Target, a HIT domain-containing protein: MTLFSKIVAGEIPSYRCAENEEFYAFLDISPLSQGHTLVIPKREEDYFFDLTDEELSRMMVFTKRVARAIKTAFPCLKVGMAVLGLEVNHAHIHLVPMKTEGDMDFRKEKLQLSAEEMQQTAHKILTTFEAEK

Starting binder, a nanobody: EVQLVESGGGLVQAGGSLRLSCVASGITLKNKILAWYRQPPGNERDWVATIINSNLTYADSVKGRFTVSRDNAKNTLYLQMNSLEPEDTATYYCWDNRRDIWGQGTLVTVSS

In silico complex, binder last:
């Protein structure tokens, strides 16, 4: 059972940003920038490109909605998107608010936000996500 | 071979303190995603705390009493347990996310 499956099951707490029946979005706890969000399928699948075409299509639509909520909630030029997957064996998309391309440097020092800051960030994204169609 | 070995468990009176160690071999713990779990007698494993890079999260039941730290030079993860209660009695395990590997556990018994 992967770290992200434990989060979906509620065993490990997370900062929820968005959710539907198939997908879950939550803050990366080691963010590159404020609002750095992970989008995952609730179904445990290791390799992103082993998801079915139908799953990928629905996942991308959900991801688009999450990205719009992030951009509305935080000042950034664009929301960057990346799939890596070497740290956690559960397919996930990174959504990173960017002002420069350097904001997508996964080797850089990560932000340290307080629990209160993380909670407020997630709430802002969630409220925006739920207000959008 | 990758191994995680917990130690530091024992019998302690309520209100006391213990520090648990998880020594890794075959992998380096720097920048790894790691967690502490505990299994009370006759119950399922419960999540205690997670470390992701420098970020720490704790179960509500242990917040303010337990502290996780990592010593990269010794390749060791620590769990400092203060203000122990009888409900903290359990076998404590460290867990490596990437390989889904558990240590053998170390028993902590808190007497009332």
């Amino acid at each position: 059972m992967t770290l992200f499956s434990k989060i979906v099951a509620g065993e490990i707490p997370s900062y929820r940003c968005a959710e539907n029946e198939e997908f879950y979005a939550f803050l990366d706890i080691s963010p590159l920038s404020q609002g750095h969000t992970l989008v995952i399928p609730k179904r445990e699948e290791d390799y992103f490109f082993d998801l079915t075409d139908e799953e990928l299509s629905r996942m991308m639509v959900f991801t688009k909605r999450v990205a719009r909520a992030i951009k509305t909630a935080f000042p950034c030029l664009k929301v960057g998107m990346a799939v890596l997957g070497l740290e956690v064996n559960h397919a996930h998309i990174h959504l990173v608010p960017m002002k420069t391309e350097g904001d997508m440097d996964f080797r850089k020092e990560k932000l340290q936000l307080s629990a209160e800051e993380m909670q407020q960030t997630a709430h802002k994204i969630l409220t925006t996500f739920e207000a959008e169609k | 071979e990758v191994q995680l070995v917990e130690s530091g468990g024992g019998l302690v009176q309520a209100g006391g303190s213990l520090r648990l160690s998880c020594v890794a071999s075959g992998i380096t713990l720097k920048n790894k995603i790691l967690a502490w779990y505990r299994q009370p007698p006759g119950n399922e494993r419960d999540w205690v705390a997670t470390i992701i890079n420098s970020n720490l999260t704790y179960a509500d039941s242990v917040k303010g009493r337990f502290t996780v730290s990592r010593d990269n030079a010794k390749n060791t993860l620590y769990l400092q347990m203060n203000s122990l209660e009888p409900e903290d009695t359990a076998t404590y395990y460290c867990w490596d996310n990437r390989r889904d590997i558990w240590g053998q556990g170390t028993l902590v018994t808190v007497s009332s």

Numbering runs sequentially along each chain, with no antibody scheme. All structures and binding outcomes here are computed rather than measured.

The site combines helical target residues L3 and K6 with loops around I12, I29, E87 and Q112. The binder's I33 and W95 pack on target L3, its framework W47 rests on I12 and P13, its CDR2 meets I29, S30 and Q112, and its CDR3 hydrogen-bonds to E87 and N89. Each round makes substitutions in the running best, initially the starting binder.

The S54V/D100I variant is predicted to bind far worse. Valine lacks the hydroxyl of CDR2's S54, which hydrogen-bonds to target Q112, while CDR3's D100 only grazes target M1. The variant has no reliable pose, so its contacts cannot be read, and either substitution could be responsible.

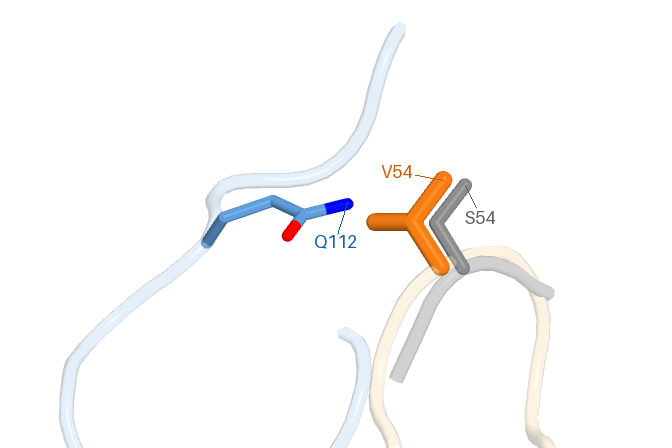
S54V near target Q112, overlaid on the earlier pose, with the old side chain gray, the new one orange and target residues blue. Here and below, any dashes link polar atoms that lie close in one sampled model; the text counts only contacts that most of the models share.

The I33L/W95I variant of the binder loses much of its predicted affinity and has no dependable pose. CDR1's I33 and CDR3's W95 share target L3, and W95 also covers K6. Both replacements remain hydrophobic, suggesting that this patch needs a particular size or shape as well.

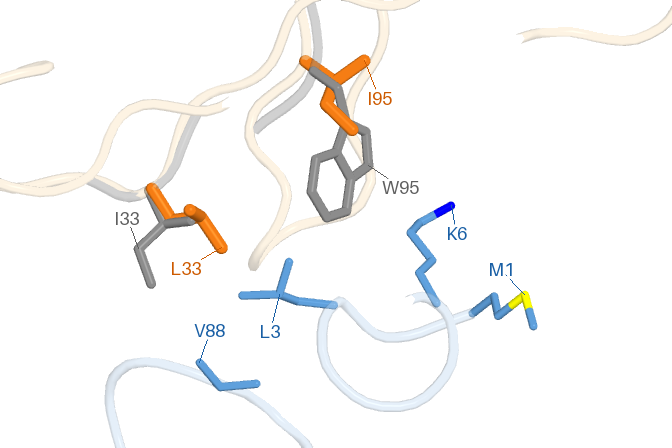
I33L/W95I overlaid on the earlier pose, with target M1, L3, K6 and V88.

If we introduce N97K, we see much looser predicted binding, with no trustworthy pose. CDR3's N97 hydrogen-bonds to the backbone of target E87. Lysine might seem a good match for a glutamate, but this bond is to the main chain, and a short amide probably fits it better.

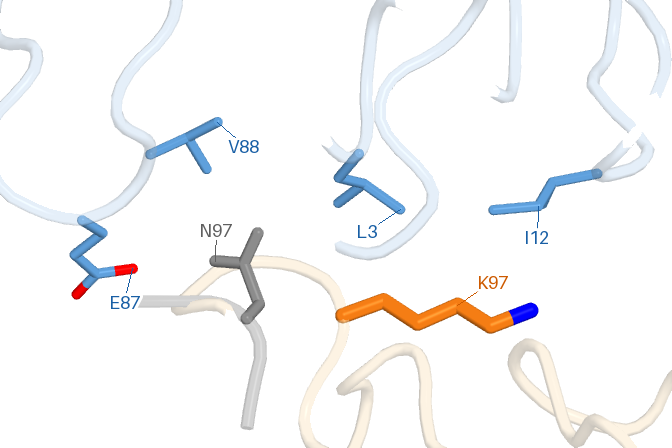
N97K with target L3, I12, E87 and V88.

The T57F/D100Y variant is expected to bind far worse. CDR2's T57 and CDR3's D100 only brush target I29 and M1, respectively. Aromatic rings may crowd these edges, but without a credible pose that remains a guess.

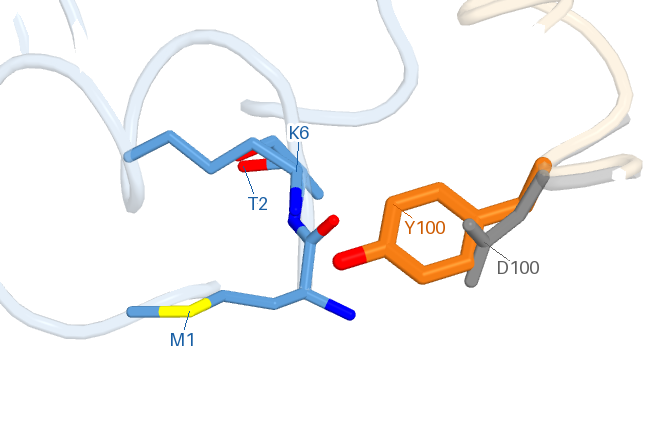
D100Y overlaid on the earlier pose, with target M1, T2 and K6.

The I33L/R98D variant suffers a large loss of computed affinity, and its placement is uncertain. I33L reshapes the side chain against target L3. CDR3's R98 bonds to target N89 through its own backbone, which aspartate retains, but a negative charge near target E87 could be unfavorable.

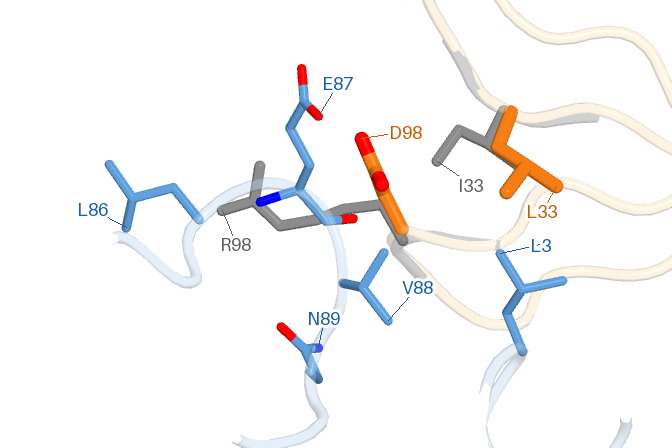
I33L/R98D overlaid on the earlier pose, with target L3, E87 and N89.

If we introduce W95L/N97W, modelled binding is much looser and no clear pose emerges. Leucine offers less surface to target L3 and K6, while tryptophan replaces the small amide at the E87 backbone. Moving the ring along CDR3 apparently does not compensate.

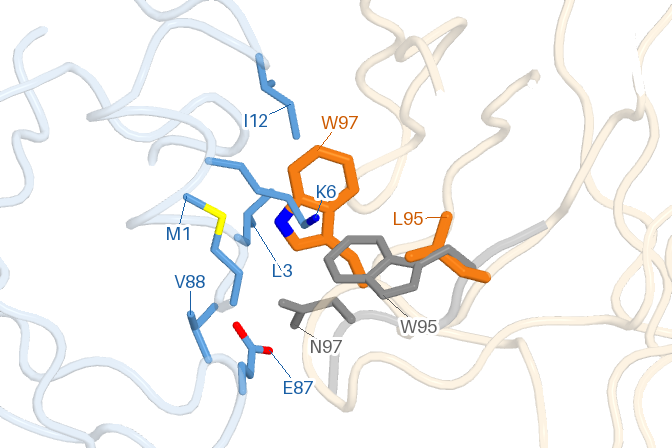
W95L/N97W overlaid on the earlier pose, with target L3, K6 and E87.

The S54N/R98K variant is predicted to bind better and becomes the running best. Position 54 gives up its bond to target Q112 and has no steady contact. K98 keeps the backbone bond to target N89, adds another bond and packing there, and hydrogen-bonds to the L86 backbone. The slimmer lysine plausibly fits this loop better than arginine, although neither substitution is tried alone.

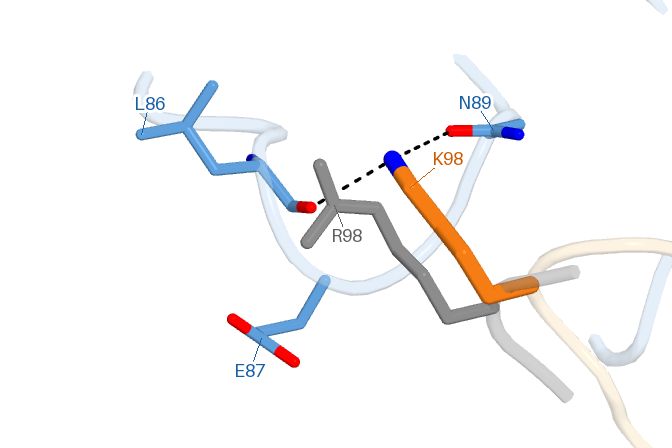
R98K with target L86, E87 and N89.

The T57D variant of the binder gains predicted affinity and is carried forward. T57 packs on target I29 in the running best, whereas D57 only skims P13, Y15 and I29. Elsewhere, binder I52 gains packing on target S30, and binder N55 gains a bond to the L111 backbone. The benefit may therefore be indirect, through the way CDR2 settles.

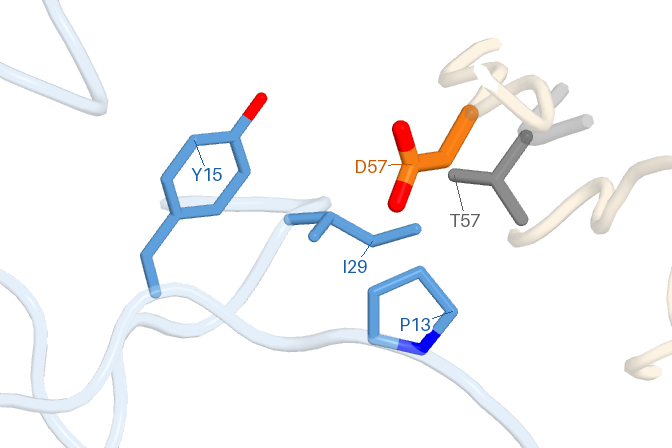
T57D with target P13, Y15 and I29.

If we introduce I52N/N55Y, predicted binding is far looser, with no convincing pose. Both CDR2 residues pack on target I29 and S30, and N55 also hydrogen-bonds to S30 and the backbones of I29 and L111. Tyrosine is unlikely to reproduce that compact network, and asparagine at 52 offers less nonpolar surface.

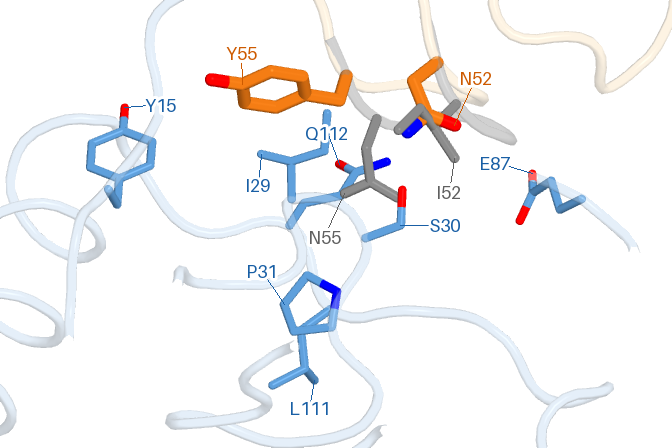
I52N/N55Y with target I29, S30, E87 and L111.

The N54Y/D100Y variant is computed to bind far worse and cannot be placed reliably. In the running best, N54 now bonds to target Q112 through its own backbone, and D100 bonds to the M1 backbone. Tyrosine could disturb either contact through its bulk.

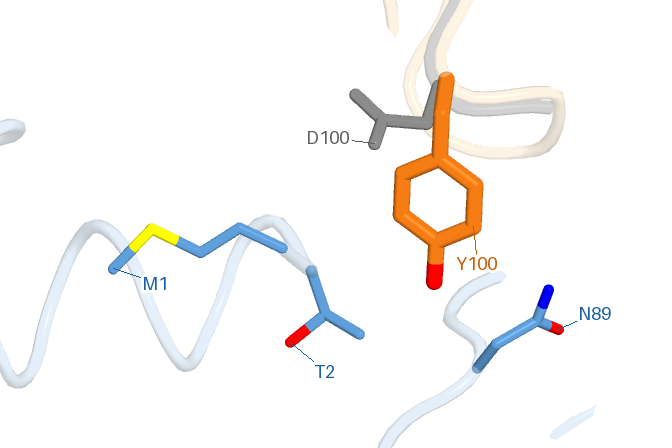
D100Y overlaid on the earlier pose, with target M1, T2 and N89.

The K32R/I52K variant gains modelled affinity and becomes the running best. CDR1 position 32 has no steady target contact before or after. K52 preserves isoleucine's packing on target I29 and S30 and adds salt bridges to D28 and E87. Binder T50 also gains packing on I29, and binder N97 on L3. Lysine's hydrocarbon stem and charged tip suit a nonpolar patch bordered by acids, making I52K the likelier contributor, though it is not isolated.

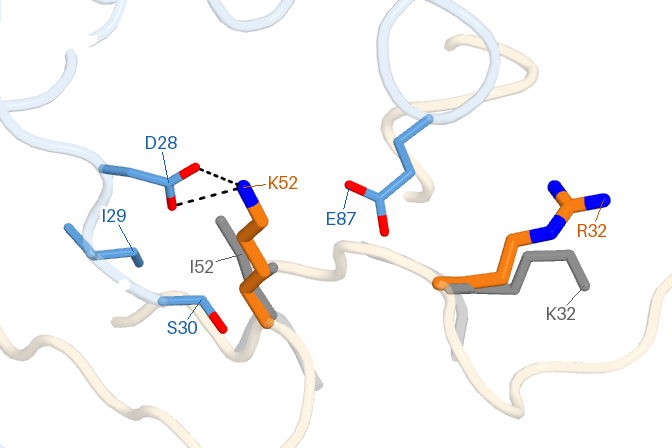
K32R/I52K with target D28, I29, S30 and E87.

If we introduce N53Y/D100V, we expect much looser binding, and the pose is unresolved. CDR2's N53 hydrogen-bonds to target S30, and D100 to the M1 backbone. A bulky ring and a nonpolar valine may forfeit both bonds.

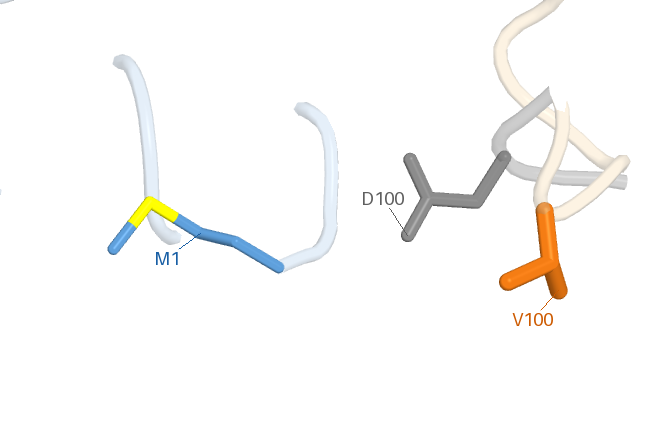
D100V overlaid on the earlier pose, with target M1.

The T50E variant is predicted to bind far worse, without a dependable pose. CDR2's T50 packs on target I29. Glutamate probably pushes a longer, charged side chain into nonpolar surroundings, where shedding water is costly.

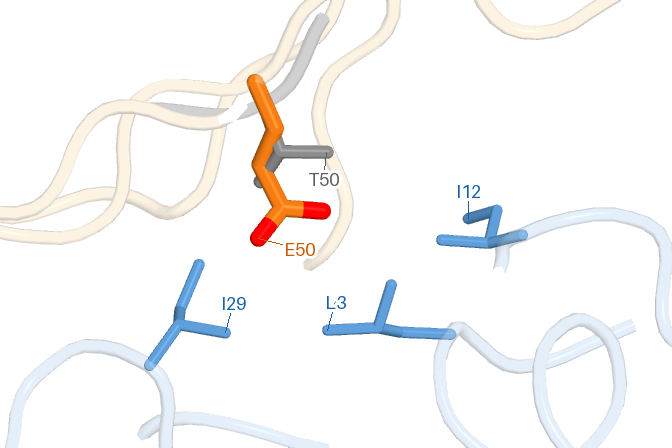
T50E overlaid on the earlier pose, with target L3, I12 and I29.

The D57E/N97K variant of the binder loses much of its expected affinity and has no reliable placement. D57 lightly touches target Y15 and I29, while N97 packs on L3 and bonds to the E87 backbone. N97K alone already caused a large predicted loss, so we learn little about D57E.

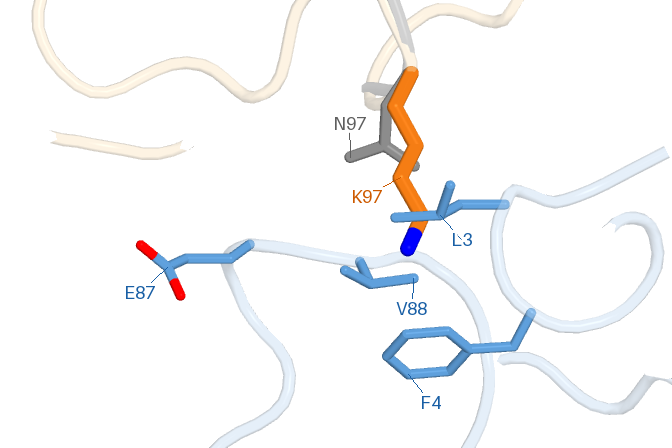
N97K overlaid on the earlier pose, with target L3, F4, E87 and V88.

If we introduce D57V/N97D, computed binding is much looser. Here the contacts can be read: V57 packs on target I29, but binder T50 stops doing so. D97 still packs on target L3, yet trades the E87 backbone bond for one to the L3 backbone. Aspartate lacks asparagine's hydrogen-bond donor, which may explain the switch, though V57 could share in the loss.

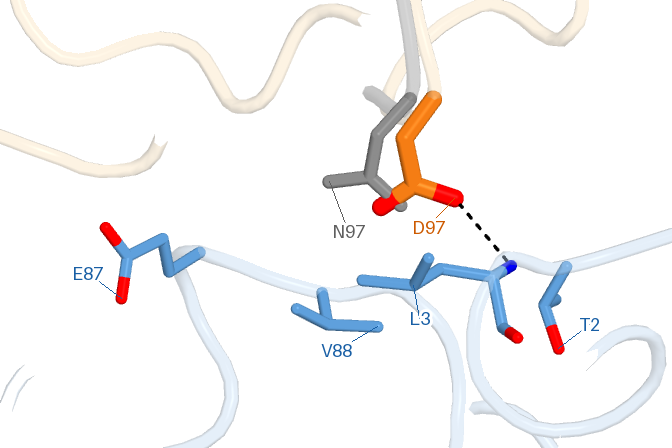
N97D with target T2, L3, E87 and V88.

The N55S/N97P variant is modelled to bind far worse, with no credible pose. Serine is probably too short to span target I29, S30 and L111 as N55 does. Proline cannot donate a hydrogen bond to the E87 backbone and may also distort CDR3.

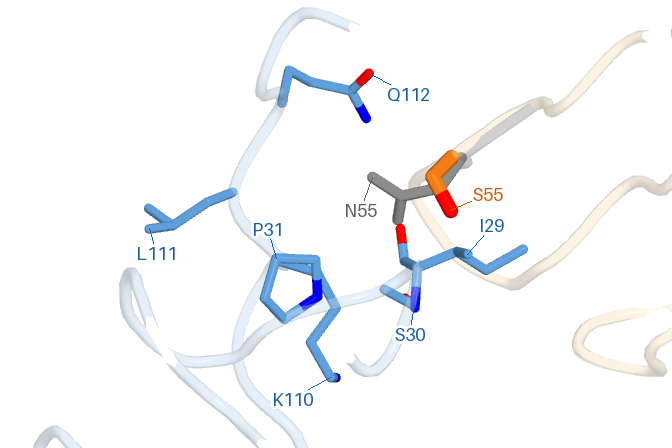
N55S overlaid on the earlier pose, with target I29, S30, L111 and Q112.

The overall best carries K32R/I52K/S54N/T57D/R98K and is predicted to bind far better than the start, with a confidently modelled interface: EVQLVESGGGLVQAGGSLRLSCVASGITLKNRILAWYRQPPGNERDWVATIKNNNLDYADSVKGRFTVSRDNAKNTLYLQMNSLEPEDTATYYCWDNKRDIWGQGTLVTVSS

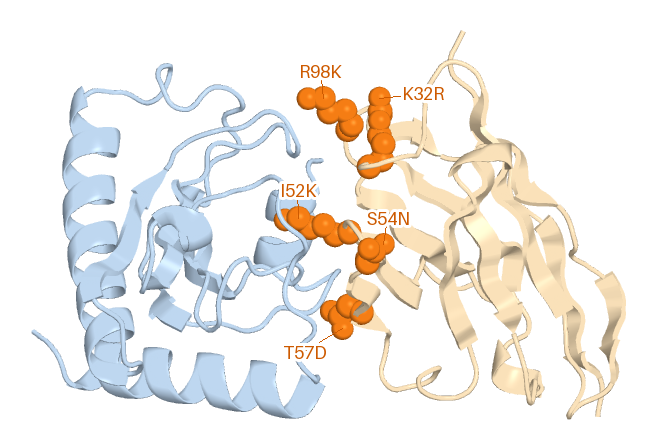
The final complex, with the target pale blue, the binder pale orange and side chains that differ from the start as orange spheres.

The predictions favor a binder that covers this target's nonpolar patches and meets its loops with well-fitted polar groups. Binder I33 and W95 cover target L3, framework Y37 and W47 cover I12, and a small T50 sits against I29. Lysine is favored at binder 52, reaching target D28 and E87, and at 98, beside L86 and N89. Asparagines at binder 53, 55 and 97 supply short hydrogen bonds to target S30 and the I29, L111 and E87 backbones, while aspartate suits the edge at 57.

The clearest things to avoid, each tried alone, are glutamate at 50 and lysine at 97. The predictions also disfavor shrinking W95, replacing N55 or D100, and adding aromatic bulk along CDR2, although those lessons rest on paired substitutions.